The target is a cytoplasmic protein from the bacterium Sebaldella, or possibly one domain of it. The site spans a strand, the helix beside it and the loop that follows. The binder is a 126-residue nanobody.

Target sequence: MNEIMYHEEKDYTIKAKGKNEEEVIGKIFTILKKTVTSDIEGIVIKLEPVNVYEISKKTEEYTETFLWFFMPRKKQEIEIELKIVVSVKYVKI

Starting nanobody: QVQLVESGGGLVQAGGSLRLSCAVSGRTSSNDNMGWFRQAPGKEREFVATIGGSGDFSLYADSVKGRFTISRDTAKNMVFLQMNSLKIEDTALYYCAVGRGGVIGLRPSSGAIRYWGQGTQVTVSS

Numbering is sequential along each chain, with no antibody scheme. Every structure and binding change here comes from a computational prediction, and none is measured.

At the start, the nanobody's CDR2 loop pairs its backbone with the target's strand at Lys15 and Lys17, and its Asp56 forms a salt bridge with Lys27. CDR3 lies along the target's helix and loop, from Ile31 to Glu41. Each mutant is built on the current lead, the best design so far, and compared with it.

## Mutant 1: L59D and I104R

What happens when L59D in CDR2 and I104R in CDR3 put charges in place of greasy side chains?

Result: The mutant is predicted to bind worse. Leu59 originally rests on the target's Ile14 and Thr35, and Ile104 on its Ile31 and Lys34. The mutant has no reliable docking position. Burying charge is costly, so either swap could be responsible.

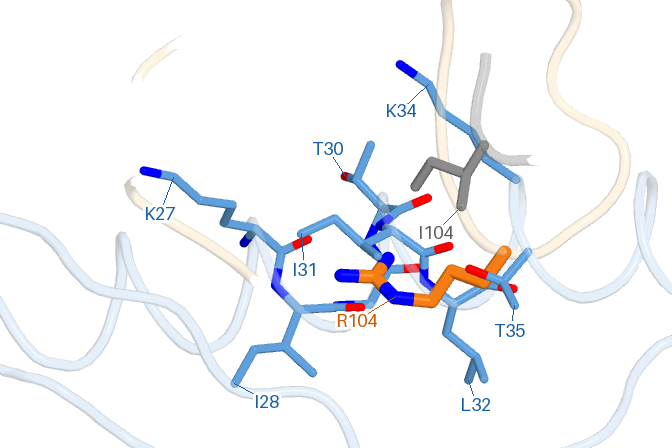
I104R, overlaid on the lead's pose near the target's Ile31 and Lys34, with the old side chain gray, the new one orange and target residues blue. These views use one predicted model apiece and draw its polar contacts as dashes; a bond that most other predictions lack is treated as absent in the text.

## Mutant 2: F57V

Can a small hydrophobic residue replace a CDR2 ring, as in F57V?

Result: Predicted binding is worse. Phe57 covers the target's Ala16 and Ile31, bridging strand and helix. With valine the complex becomes uncertain, probably because the side chain is too short to span that surface.

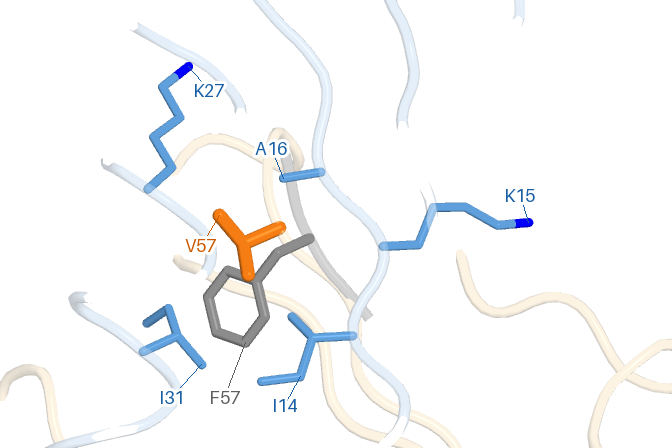
F57V beside the target's Ile14, Ala16 and Ile31.

## Mutant 3: I104T

How does CDR3 take the single swap I104T?

Result: It too is predicted to bind worse, with no dependable binding arrangement. Threonine keeps isoleucine's branching but is smaller and polar, which likely makes it a poorer cover for the target's Ile31 and the carbon stem of Lys34.

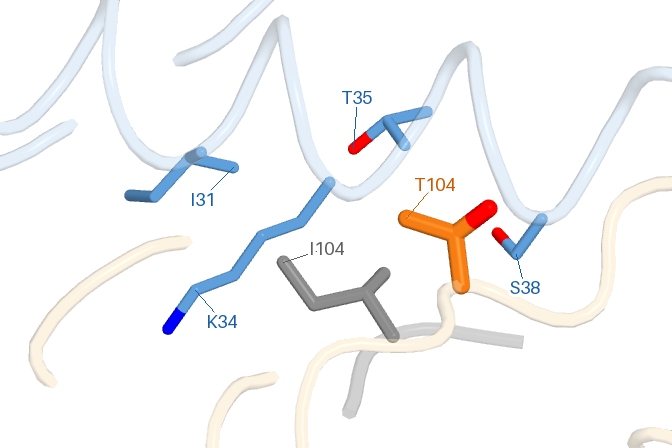
I104T near the target's Ile31, Lys34 and Ser38.

## Mutant 4: F57Y and L59M

What do two conservative CDR2 swaps, F57Y and L59M, do together?

Result: This pair is predicted to bind better and becomes the current lead. Tyr57 still covers the target's Ala16 and Ile31, and Met59 its Ile14 and Thr35. In CDR3, Val103 gains contact with the target's Lys34, while Ile104 lets go of Ile31 and Ser38. A retained ring and a more flexible hydrophobic chain may fit more snugly, but neither swap can be credited alone.

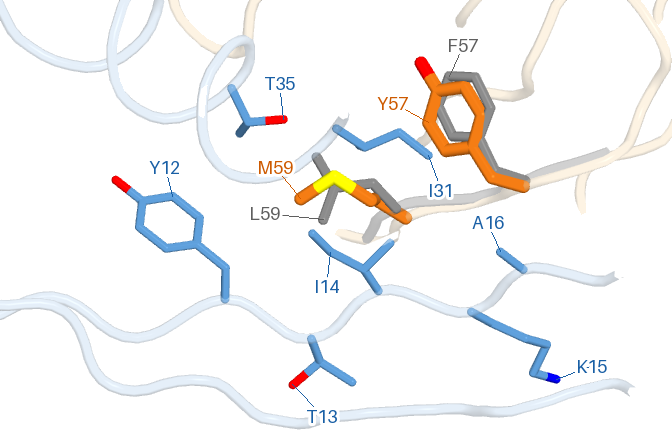
F57Y and L59M against the target's Ile14, Ala16, Ile31 and Thr35.

## Mutant 5: G102S, V103L and G105R

Is there room in CDR3 for G102S, V103L and G105R?

Result: Binding is predicted to be far worse, and no convincing complex forms. In the lead, Val103 nestles against the target's Ile31, Lys34 and Thr35, while the glycines only graze Lys34 and Ser38. All three swaps add bulk, so crowding or a changed loop shape is plausible.

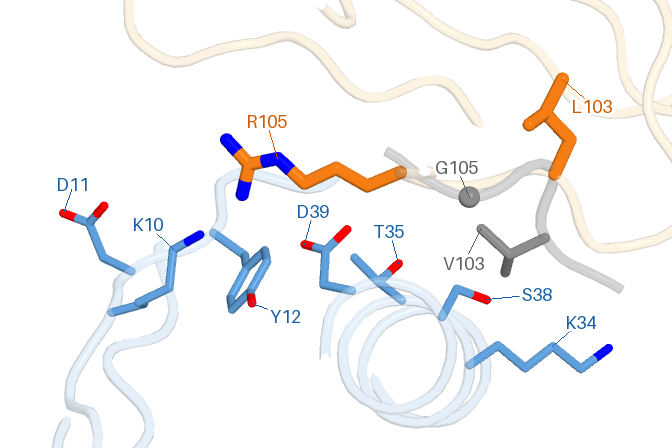
V103L and G105R near the target's Lys34, Thr35, Ser38 and Asp39.

## Mutant 6: G55A and L106N

What about G55A in CDR2 with L106N in CDR3?

Result: The mutant is predicted to bind far worse. Gly55 only skims the target's Lys17, whereas Leu106 lies against its Tyr12, Thr35 and Asp39. The mutant's placement is uncertain. Asparagine may spoil that packing, or alanine may strain a turn that relies on glycine.

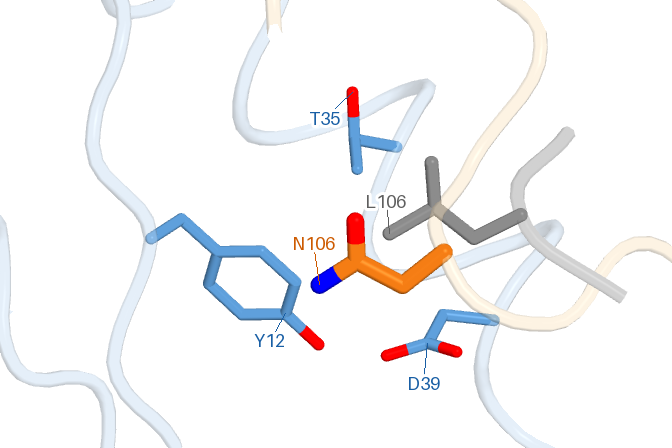
L106N overlaid near the target's Tyr12, Thr35 and Asp39.

## Mutant 7: S29F

Does a ring in CDR1, through S29F, make a difference?

Result: Predicted binding is far worse, with no trustworthy docking. Ser29 has no steady contact with the target, so the contacts do not explain this. An effect on loop shape is one possibility.

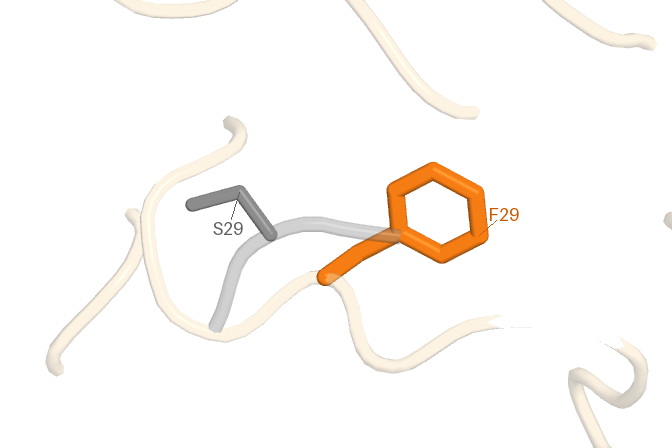
S29F overlaid on the lead's pose, with no target residue close enough to draw.

## Mutant 8: S58E, M59L and L106H

How do S58E and M59L in CDR2 combine with L106H in CDR3?

Result: Together they are predicted to bind worse. Glu58 keeps the backbone bond to the target's Lys15 and adds a salt bridge with it, and His106 hydrogen-bonds to the target's Asp39. However, Leu59 and His106 both lose touch with the target's Thr35, and Arg107 loses its bond to the Asp39 backbone. Those losses seem to outweigh the new polar contacts.

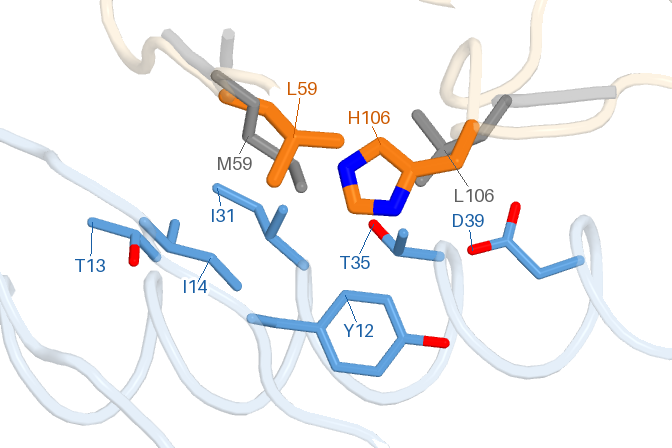
M59L and L106H around the target's Tyr12, Ile14, Thr35 and Asp39.

## Mutant 9: G55Q and M59K

Can CDR2 take the longer polar residues of G55Q and M59K?

Result: The prediction is far worse binding, without a settled position on the target. Lysine resembles methionine in length but would bring a charge to the target's Ile14 and Thr35. Losing Gly55 could also contribute.

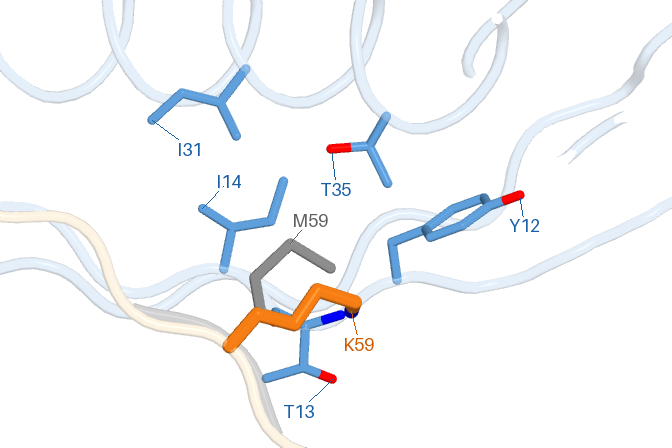
M59K overlaid near the target's Tyr12, Ile14 and Thr35.

## Mutant 10: G102L and R107Y

What follows from G102L and R107Y, both in CDR3?

Result: This mutant is predicted to bind far worse and finds no reliable fit. In the lead, Arg107 hydrogen-bonds to the target's backbone at Ser38, Asp39 and Ile40, and lies against Glu41. Tyrosine lacks the charge and multiple donors that suit this acidic helix end, though Leu102 may share the blame.

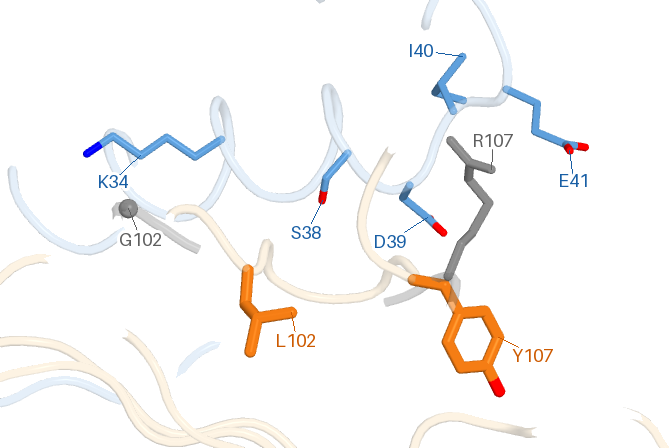
G102L and R107Y overlaid near the target's Lys34 and Ser38 through Glu41.

## Mutant 11: Y57Q

Can an amide stand in for the CDR2 ring in Y57Q?

Result: Predicted binding is far worse, and the docking becomes uncertain. Glutamine has reach but no broad nonpolar face, which the target's Ala16 and Ile31 appear to need.

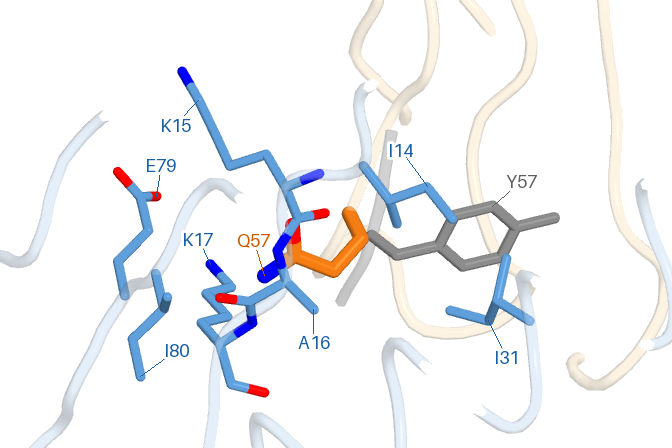
Y57Q overlaid near the target's Ile14, Ala16 and Ile31.

## Mutant 12: Y57L and S58T

How does CDR2 respond to Y57L with S58T?

Result: The pair is predicted to bind far worse, with no dependable complex. Leucine is hydrophobic but not flat, so the loss fits a preference for a ring at 57. Thr58 might also disturb backbone pairing with the target's Lys15.

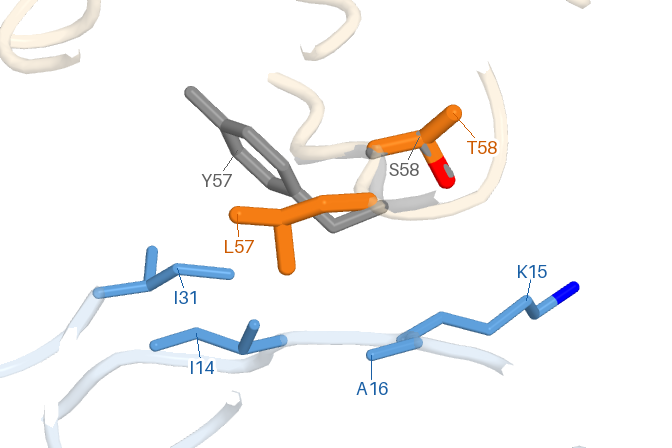
Y57L and S58T overlaid near the target's Lys15, Ala16 and Ile31.

## Mutant 13: S58E, G102D and S109G

What comes of S58E in CDR2 with G102D and S109G in CDR3?

Result: The mutant is predicted to bind better, and all three swaps enter the current lead. Glu58 forms a salt bridge with the target's Lys15. Asp102 forms another with its Lys34, which glycine only brushed. Position 109 has no steady contact before or after. Matching acids to lysines is a plausible explanation, but no swap is isolated.

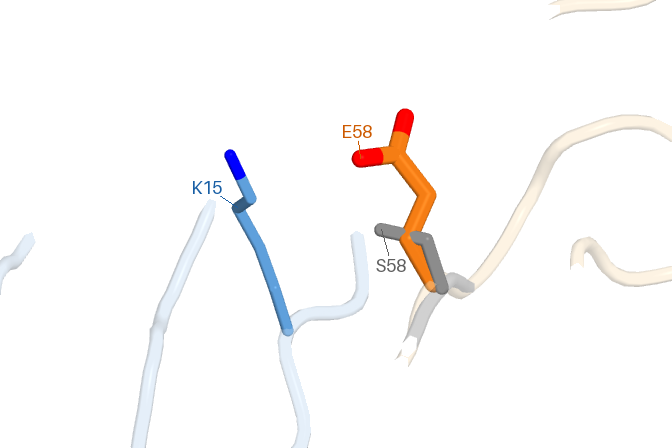
S58E beside the target's Lys15.

## Mutant 14: N33A

Does trimming a CDR1 side chain with N33A matter?

Result: Predicted binding is better, so Ala33 joins the current lead. Neither residue steadily touches the target, although the nanobody's Tyr57 now also reaches the target's Ile14. The benefit is probably indirect, perhaps from how the loops settle.

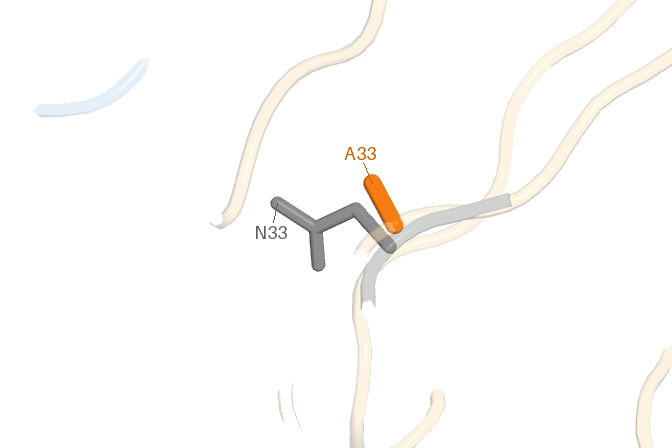
N33A, with no target residue close enough to draw.

## Mutant 15: G55N, Y57D and G105R

What happens with G55N and Y57D in CDR2, plus G105R in CDR3?

Result: Binding is predicted to be far worse, and no credible arrangement emerges. Aspartate would put a charge where the ring covers the target's Ile14, Ala16 and Ile31. That is a likely cause, although two glycines at the interface's edge also disappear.

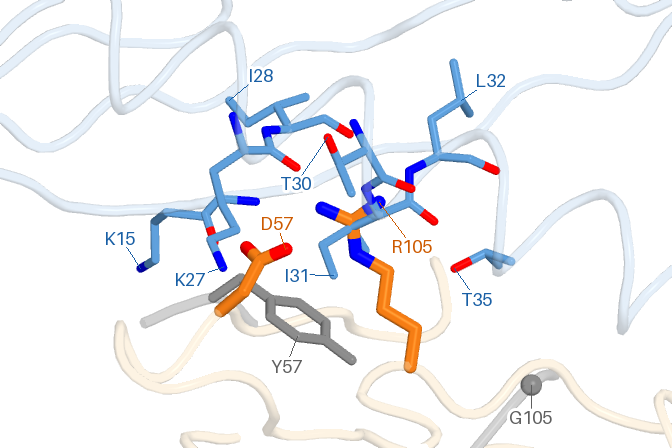
Y57D and G105R overlaid near the target's Lys15, Lys27, Ile31 and Thr35.

## Mutant 16: D102M

What if D102M trades the CDR3 acid for a hydrophobic chain?

Result: Predicted binding is about the same, and the lead keeps Asp102. Methionine gives up the salt bridge but lies against the target's Lys34 and Ile31, so packing may compensate for charge. Tyr57 loses its contact with the target's Ile14.

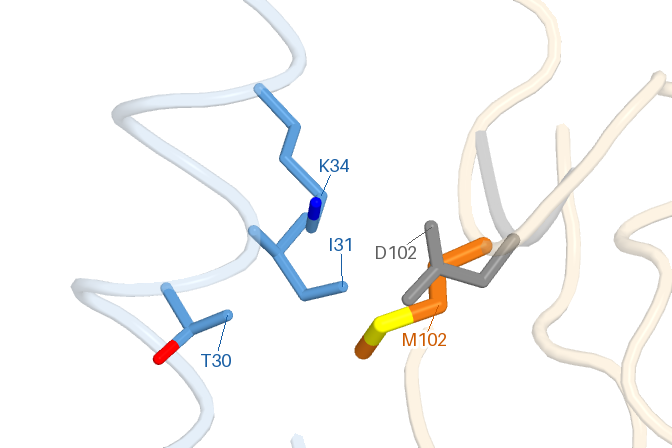
D102M near the target's Thr30, Ile31 and Lys34.

## Mutant 17: G55K and R107D

How do the charge changes G55K in CDR2 and R107D in CDR3 fare?

Result: They are predicted to bind worse. Lys55, like glycine, only grazes the target's Lys17. Asp107 stays in contact with the target's Asp39 but loses Ser38 and Glu41. Leu106 trades its packing on the target's Thr35 and Asp39 for a backbone hydrogen bond, and Tyr57 slips off Ile14. Repulsion between acids probably contributes, though Lys55 cannot be excluded.

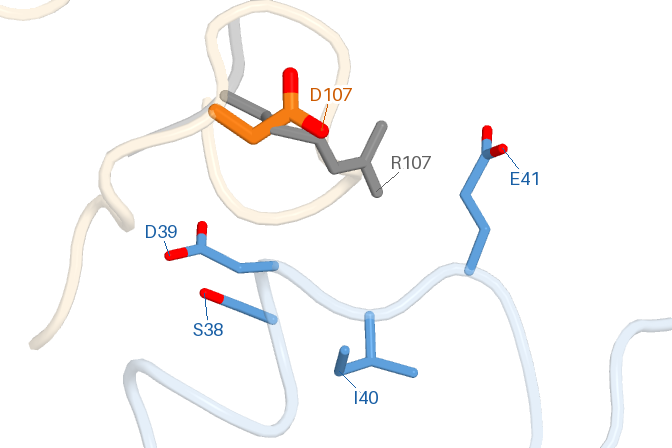
R107D beside the target's Ser38, Asp39, Ile40 and Glu41.

## Mutant 18: D102F

How does an aromatic ring behave in CDR3 with D102F?

Result: Predicted binding is essentially unchanged, so Asp102 stays. Phenylalanine replaces the salt bridge with packing on the target's Thr30 and Lys34. Val103 gains the target's Thr35, while Tyr57 loses Ile14. Both the salt bridge and that Ile14 contact appear dispensable.

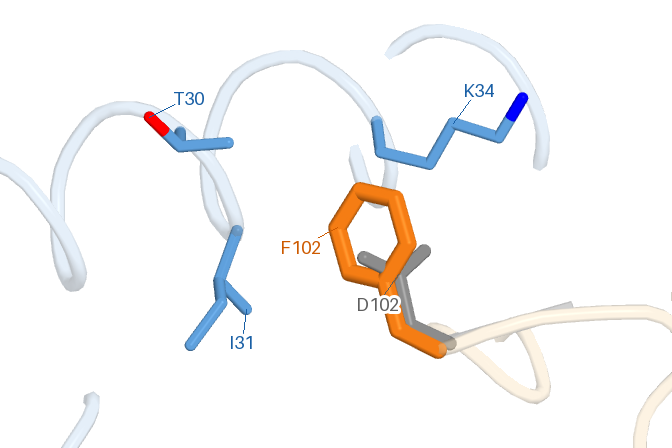
D102F near the target's Thr30, Ile31 and Lys34.

## What this target wants

The best design is mutant 14, carrying N33A, F57Y, S58E, L59M, G102D and S109G. It is predicted to bind far better than the start, with a confidently modelled interface.

Final nanobody: QVQLVESGGGLVQAGGSLRLSCAVSGRTSSNDAMGWFRQAPGKEREFVATIGGSGDYEMYADSVKGRFTISRDTAKNMVFLQMNSLKIEDTALYYCAVGRGDVIGLRPGSGAIRYWGQGTQVTVSS

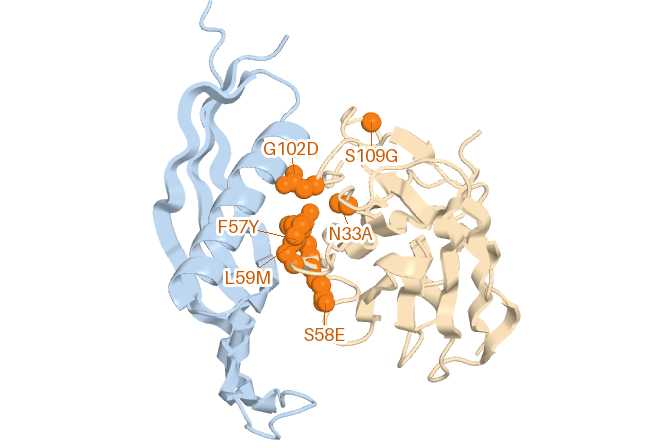
The final complex, with the target pale blue, the nanobody pale orange and side chains that differ from the start as orange spheres.

The predictions favor a hydrophobic center covering the target's Ile14, Ala16, Ile31 and Thr35. The clearest preference is for an aromatic ring at nanobody position 57. The best design surrounds it with Met59, Val103 and Leu106, and keeps Ile104, where threonine is disfavored.

Around that center, the predictions favor CDR2 backbone pairing with the target's strand, acids at nanobody positions 56 and 58 facing the target's Lys27 and Lys15, and Arg107 at the acidic helix end. Support for these comes from contacts and combined swaps. Position 102 accepts aspartate, methionine or phenylalanine about equally, and alanine is favored over asparagine at 33.

They argue against shrinking the ring at 57, putting charged or strongly polar residues in the center, and placing phenylalanine at 29. Keeping Gly55 and Gly105 is the cautious choice, since every mutant that replaces either is predicted to bind worse, though always alongside other swaps.